The target is a bacterial glutaredoxin.

Target sequence: MTALHFYYREGCHLCDDMLMELDRLQAEWGFELIEIDIDRNPAIREKYQTRIPLLEDHQGRCLSEYFLDQVTLLRYLQGA

Starting minibinder: NRIEEMVEELKEKLDELYEEAIEIRDEKRLTARELLQAMLKLAVKTIEEEGFSVEEMHDIMYRLKDHMQELVLEFALNNQ

The two are predicted to dock like this:
């Protein structure tokens, strides 16, 4: 089972949209999504606050930033 | 207001970037993903240079989402 990291902030409309798309894909493709609220850790907030919503693989490689890049995600899931 | 003016300015800049990308697409073998990344970079850089807060940047990016996605789709479908 592939685990992906989703960096988000509450009140972020872009984050809400990407999560909704990820939830739909998760049901079909069977990946695990670890949701990380960047405001719970000041170091994470500083590093990611201008880059959210951000989807990374378990190695920290960016799969999507701001808008879901579905093609990249599906290729990652198929080729991983 | 200031956010609405930035959104309209960015739509114009993104349209110009799209038209430039179409002109060089075959010569540079430019992909829709590369166009999306260029558009995101241009938008974030412009927003930061104008001194918007992080919250304002996310609002502006959210208002640009549909326009950026439409341009990327048109780019991917534009053959010959």

All structures and binding outcomes here are computed by a model, not measured.

## Mutant 1: Tyr62 and Lys65

What happens with tryptophan in place of both Tyr62 and Lys65 in the starting binder, our first template?

Prediction: The modelled interface deteriorates. In the template, Tyr62 rests against target His13 and Leu14, while Lys65 touches target Leu14 and Phe67 and forms salt bridges with Asp17 and Glu21. The mutant cannot be placed reliably, perhaps partly because tryptophan cannot pair with those acids.

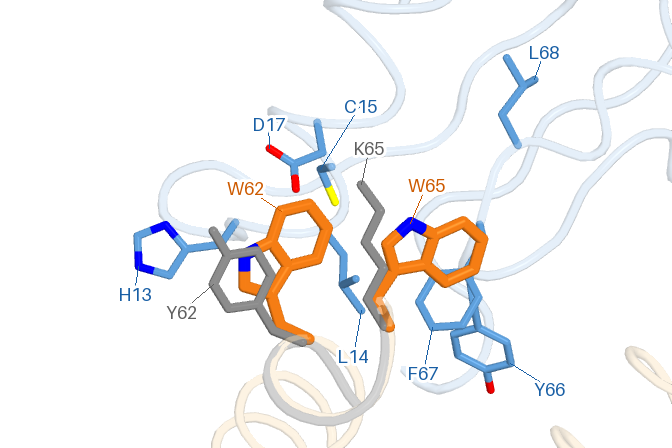
Tryptophan in place of Tyr62 and Lys65, overlaid on the template's pose, with old side chains gray, new ones orange, and target residues including His13, Leu14, Asp17 and Phe67 blue. The close-ups each come from a single predicted structure, whose polar contacts are dashed; the text follows the consensus of the predictions, so the two can differ.

## Mutant 2: Asn79

Does serine in place of Asn79 matter to the binder?

Prediction: Expected binding is about the same. Neither side chain at this third-helix position keeps steady contact with the target.

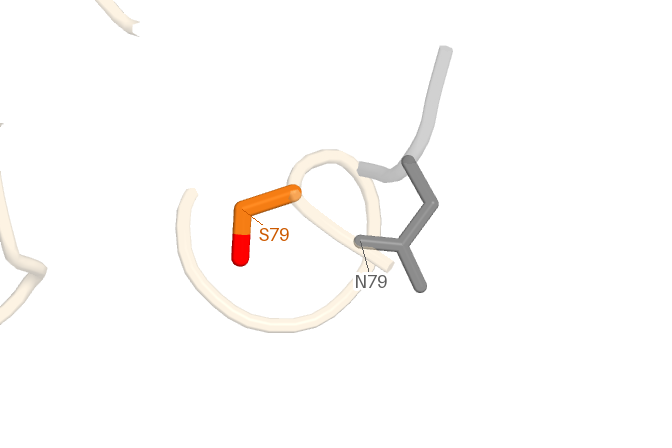
Serine in place of Asn79, with the template overlaid on the mutant's pose and no target residue nearby.

## Mutant 3: Leu36 and Met68

How does the binder fare with asparagine in place of Leu36 and phenylalanine in place of Met68?

Prediction: The modelled interface improves greatly. On the second helix, Leu36 only grazes target Phe67, whereas Asn36 sits against target Asp69. On the third, Phe68 keeps methionine's contact with target Phe67, where an aromatic partner may fit better.

Among other shifts, binder Met61 gains contact with target Phe67, and binder Arg33 trades its polar links to target Asp69 and Thr72 for a hydrogen bond to the Cys62 backbone. Neither edit can be credited alone, and both enter the template.

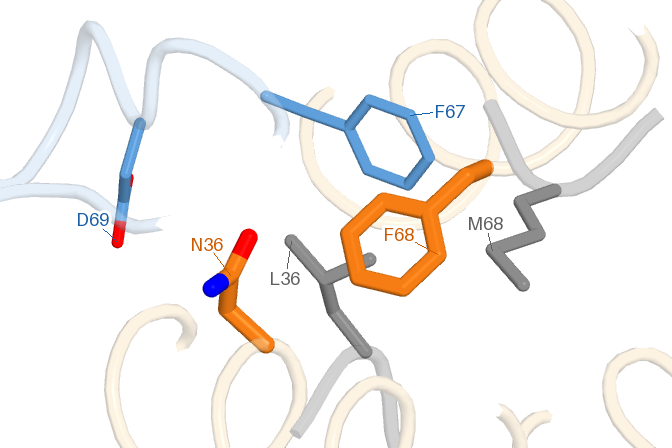
Asparagine in place of Leu36 and phenylalanine in place of Met68, with target Phe67 and Asp69.

## Mutant 4: Met61 and Gln69

What about tryptophan in place of Met61 and phenylalanine in place of Gln69, on the binder's third helix?

Prediction: The pair is expected to hurt badly. Met61 lies against target Tyr66 and Phe67, while Gln69 touches that same Phe67 and hydrogen-bonds to the target's Leu68 backbone. The mutant has no dependable pose. Its rings may crowd the site, and phenylalanine's side chain cannot make that hydrogen bond.

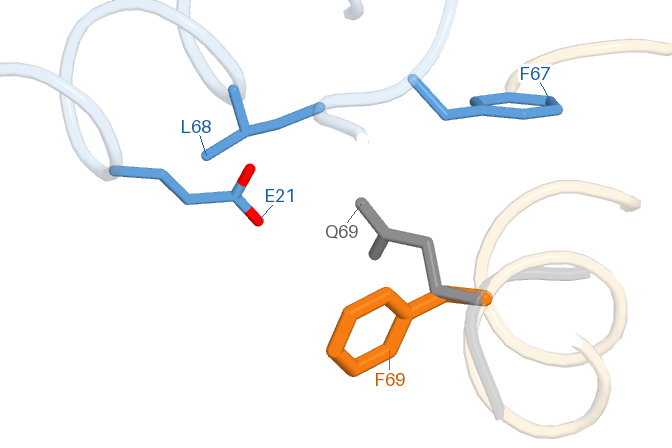
Phenylalanine in place of Gln69, overlaid on the template's pose, with target Glu21, Phe67 and Leu68.

## Mutant 5: Leu40 and Leu64

How does the binder respond to phenylalanine in place of Leu40 and alanine in place of Leu64?

Prediction: It is far less likely to bind, by the model. Leu40, on the second helix, nestles against target Glu65, Tyr66 and Phe67, while Leu64 has no steady target contact. No convincing complex emerges. The ring may be too bulky, or alanine may loosen the binder's own packing.

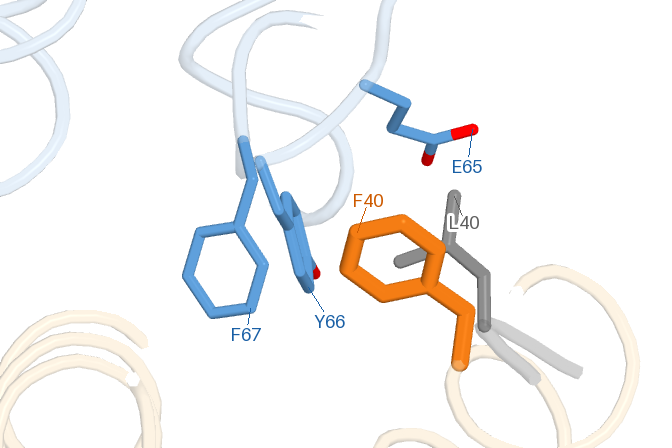
Phenylalanine in place of Leu40, with target Glu65, Tyr66 and Phe67.

## Mutant 6: Arg33 and Leu40

What if the binder combines phenylalanine in place of Leu40 with valine in place of Arg33?

Prediction: This is predicted to impair binding severely. The pose is again uncertain, and valine cannot reproduce Arg33's hydrogen bond to the target's Cys62 backbone. Sharing Phe40 with the previous mutant makes that ring a suspect, though neither isolates it.

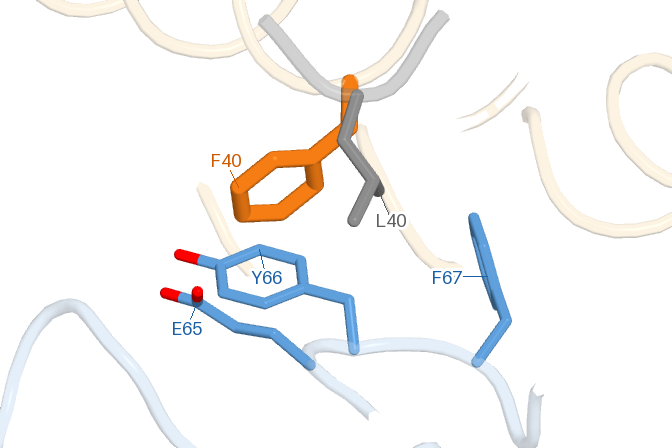
Phenylalanine in place of Leu40, beside target Glu65, Tyr66 and Phe67.

## Mutant 7: Ile22

What does valine in place of Ile22 do in the binder's first helix?

Prediction: The modelled interface holds level. Neither residue steadily contacts the target, and valine preserves the branched, hydrophobic character.

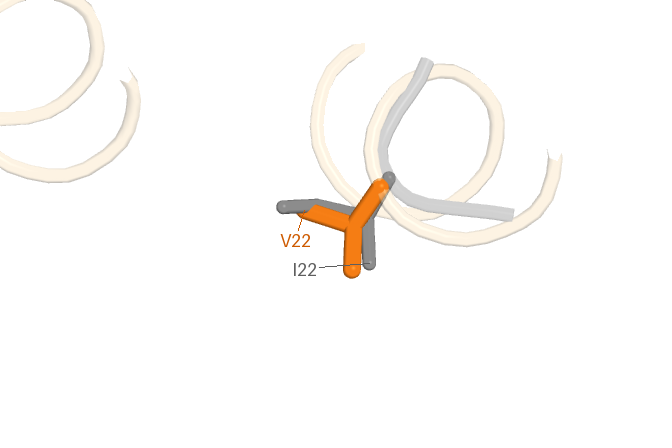
Valine in place of Ile22, with no target residue nearby.

## Mutant 8: Lys65 and Ala76

What follows from threonine in place of Lys65 and valine in place of Ala76 in the binder?

Prediction: The modelled interface deteriorates sharply. In the template, Lys65 pairs with target Asp17 and Glu21, and Ala76 touches target Val71. The mutant's placement is unreliable, plausibly because short, uncharged threonine cannot maintain the salt bridges, though valine may contribute.

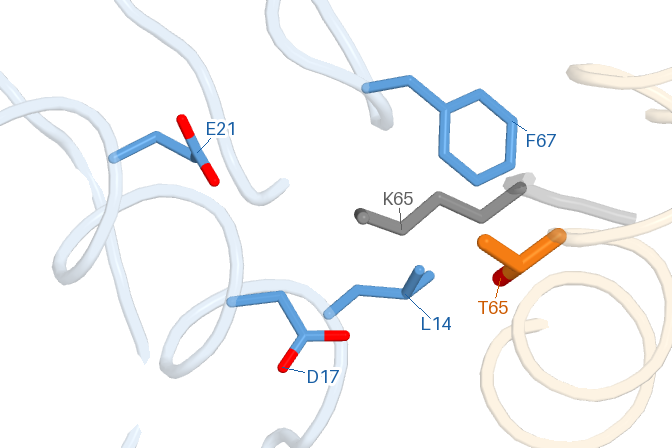
Threonine in place of Lys65, with target Leu14, Asp17, Glu21 and Phe67.

## Mutant 9: Ala38

Does glycine in place of Ala38, in the binder's second helix, make a difference?

Prediction: Modelled binding hardly moves. Neither residue has a lasting target contact, and glycine's tendency to weaken helices carries no evident cost.

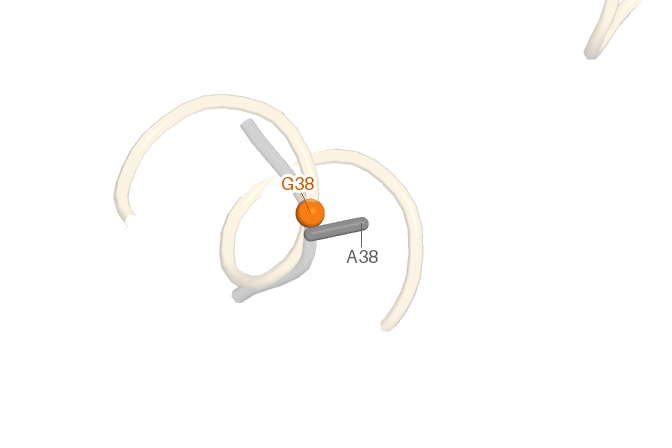
Glycine in place of Ala38, with no target residue nearby.

## Mutant 10: Ile22 and Phe68

How does the binder do with glutamine in place of Ile22 and methionine in place of Phe68?

Prediction: Binding becomes much less likely, by the model. Met68 still touches target Phe67, but binder Arg33, Asn36 and Lys65 lose packing against target Thr72, Asp69 and Asp17, respectively. The ring at 68 may help seat the binder. Alternatively, polar Gln22, which has no steady target contact, may disturb the fold.

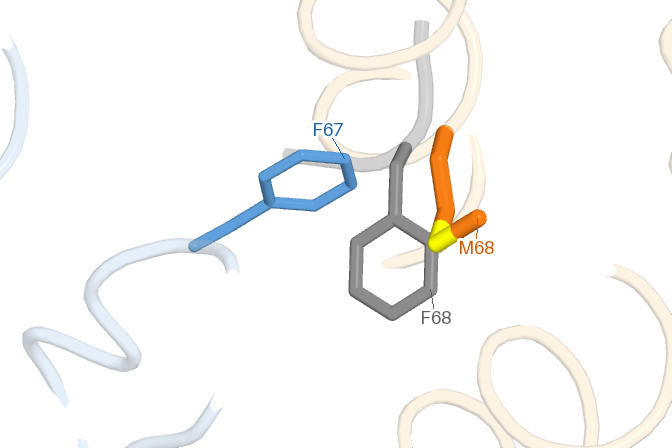
Methionine in place of Phe68, with target Phe67.

## Mutant 11: Leu40 and Lys65

What comes of isoleucine in place of Leu40 and asparagine in place of Lys65 in the binder?

Prediction: These edits are expected to hurt greatly. Ile40 keeps target Tyr66 and Phe67 but loses Glu65. Asn65 touches target Phe67 but makes no salt bridges, a likely source of the damage. Binder Gln69 and Ala76 also lose their packing on the target.

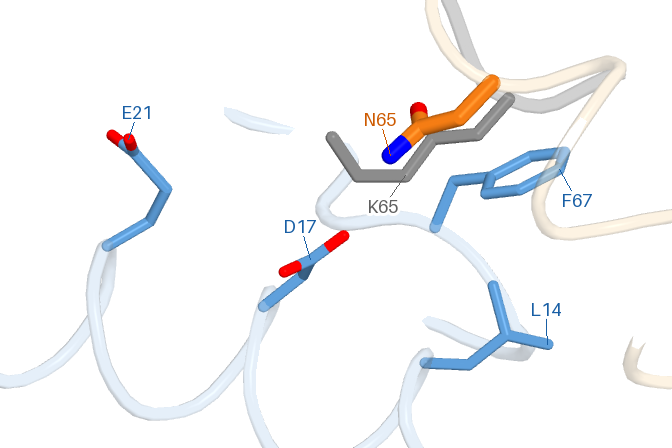
Asparagine in place of Lys65, with target Leu14, Asp17, Glu21 and Phe67.

## Mutant 12: Arg33 and Thr46

What about lysine in place of Arg33 and arginine in place of Thr46, on the binder's second helix?

Prediction: Expected binding stays similar, and the template stands. Lys33 retains contact with target Thr72 but lacks the hydrogen bond to the target's Cys62 backbone, suggesting that bond is dispensable. Position 46 has no steady target contact either way.

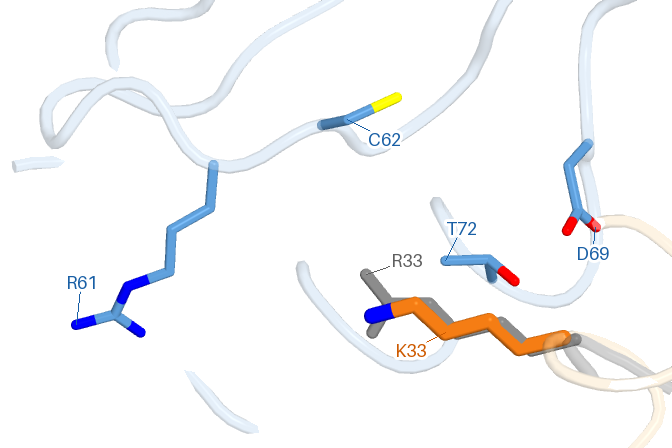
Lysine in place of Arg33, with target Arg61, Cys62, Asp69 and Thr72.

## Mutant 13: Leu64 and Ala76

How do glutamine in place of Leu64 and leucine in place of Ala76 affect the binder?

Prediction: They are predicted to impair binding. Leu76 only brushes target Val71, against which alanine sits snugly. Binder Asn36 loses target Asp69, and binder Gln69 loses target Phe67 and Leu68. Position 64 makes no steady target contact, so any effect there is probably indirect.

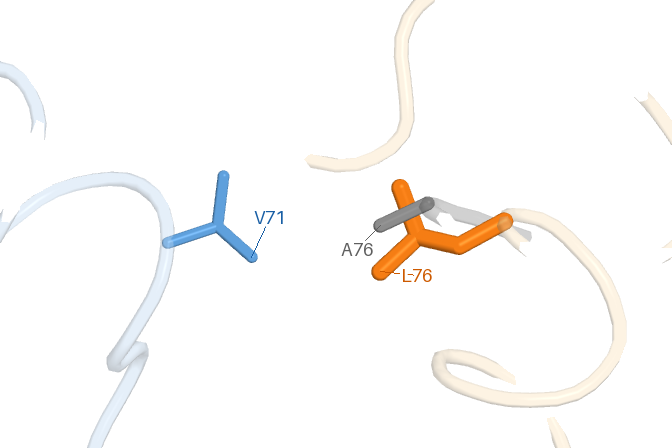
Leucine in place of Ala76, with target Val71.

## Mutant 14: His58 and Glu70

What happens with glutamine in place of His58 and arginine in place of Glu70, on the binder's third helix?

Prediction: The mutant is more likely to bind, by the model. Gln58 keeps histidine's hydrogen bond to the target's Ile52 backbone but loses the packing there. Position 70 reverses charge, with no steady target contact before or after. The contacts do not explain the gain. Both edits join the template.

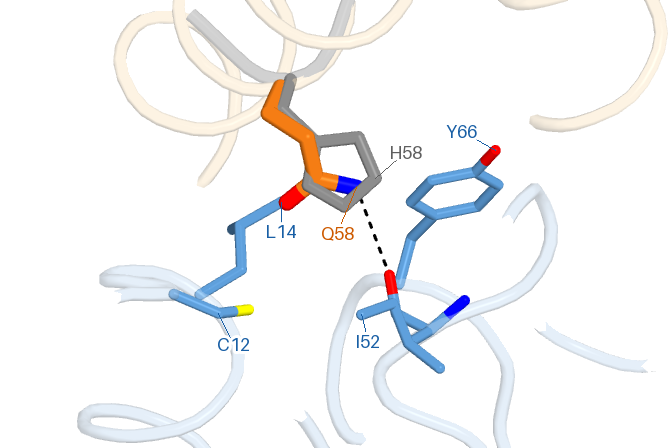
Glutamine in place of His58, with target Cys12, Leu14, Ile52 and Tyr66.

## Mutant 15: Ala76

What does isoleucine in place of Ala76 do for the binder?

Prediction: It is expected to help, and is carried forward. Yet Ile76 only skims target Val71, binder Asn36 and Lys65 lose packing against target Asp69 and Asp17, and binder Gln69 loses its hydrogen bond to target Leu68. These changes leave the improvement unexplained.

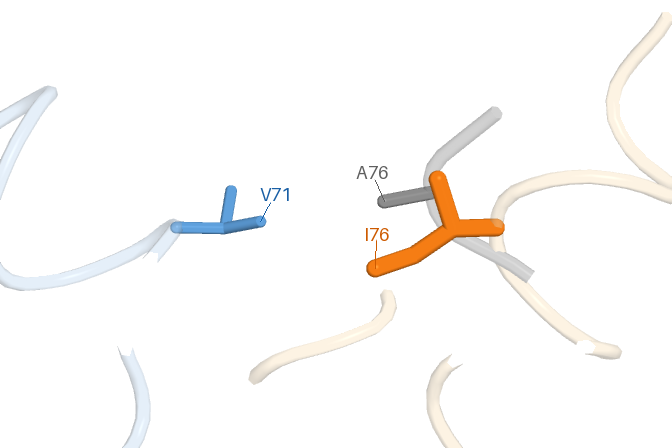
Isoleucine in place of Ala76, with target Val71.

## Mutant 16: Thr46 and Glu48

How does the binder take lysine in place of Thr46 and glutamine in place of Glu48?

Prediction: The modelled interface is essentially unchanged, so neither edit is kept. On the second helix, position 46 still lacks a steady target partner, and either residue at 48 merely grazes target Thr50.

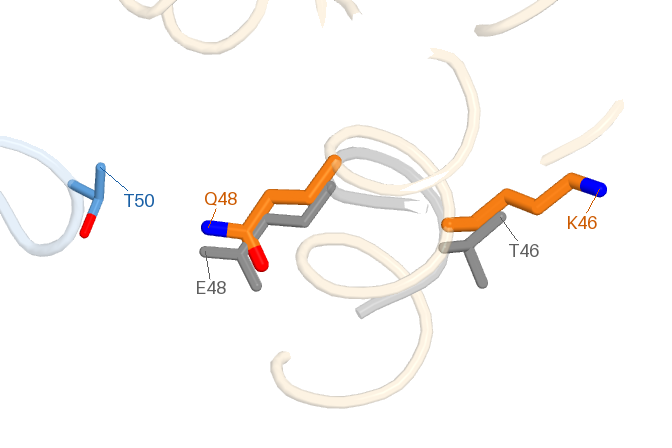
Lysine in place of Thr46 and glutamine in place of Glu48, with target Thr50.

## Mutant 17: Arg29 and Leu40

What if the binder has glycine in place of Arg29 and isoleucine in place of Leu40?

Prediction: Binding is about as likely, by the model, and the template stays. Loop position 29 has no steady target contact. Ile40 preserves leucine's contacts with target Glu65, Tyr66 and Phe67, although binder Gln69 slips off Phe67. This tolerance points toward Asn65 as the problem in mutant 11, albeit on a different template.

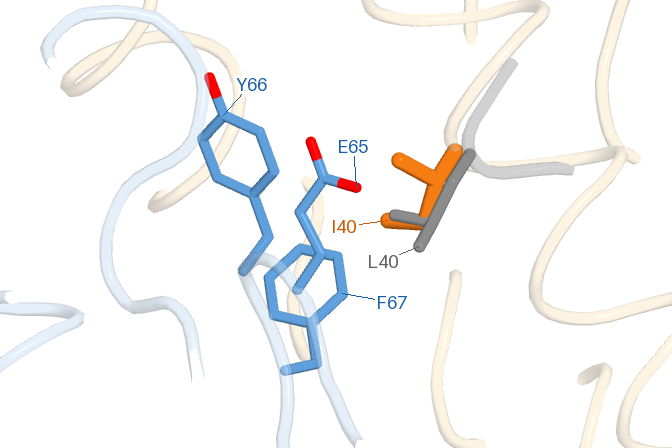
Isoleucine in place of Leu40, with target Glu65, Tyr66 and Phe67.

## What the target wants

The best design is mutant 15: NRIEEMVEELKEKLDELYEEAIEIRDEKRLTARELNQAMLKLAVKTIEEEGFSVEEMQDIMYRLKDHFQRLVLEFILNNQ

It carries Asn36, Gln58, Phe68, Arg70 and Ile76, and its confidently modelled interface is far better than the starting one.

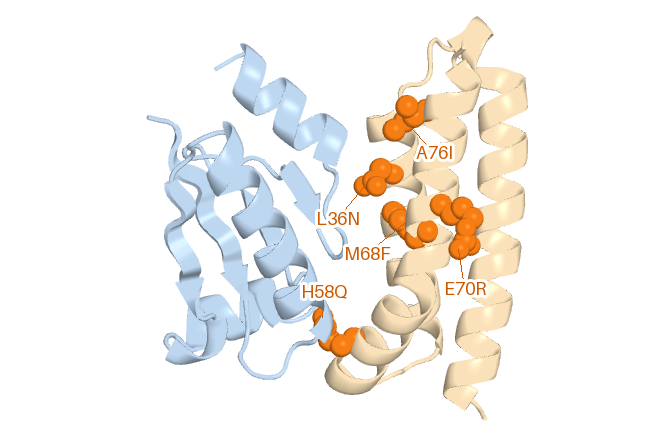
The final complex, with the target pale blue, the binder pale orange, and side chains that differ from the start as orange spheres.

The predictions favor hydrophobic cover over target Tyr66 and Phe67, supplied by binder Leu40, Val44, Met61 and Phe68, with Gln69 alongside. They also favor a long, positive side chain at binder position 65, reaching target Asp17 and Glu21. Around these, binder Tyr62 meets target His13 and Leu14, binder Val54 touches target Gln49, and binder Gln58 hydrogen-bonds to the target's Ile52 backbone. Arginine or lysine serves at binder position 33, and isoleucine is preferred to alanine at 76.

The predictions argue against removing the binder's charge at 65, adding bulky rings at 40, 61 or 69, or replacing Leu64. Each warning comes from paired edits, so the blame on any single residue remains an inference.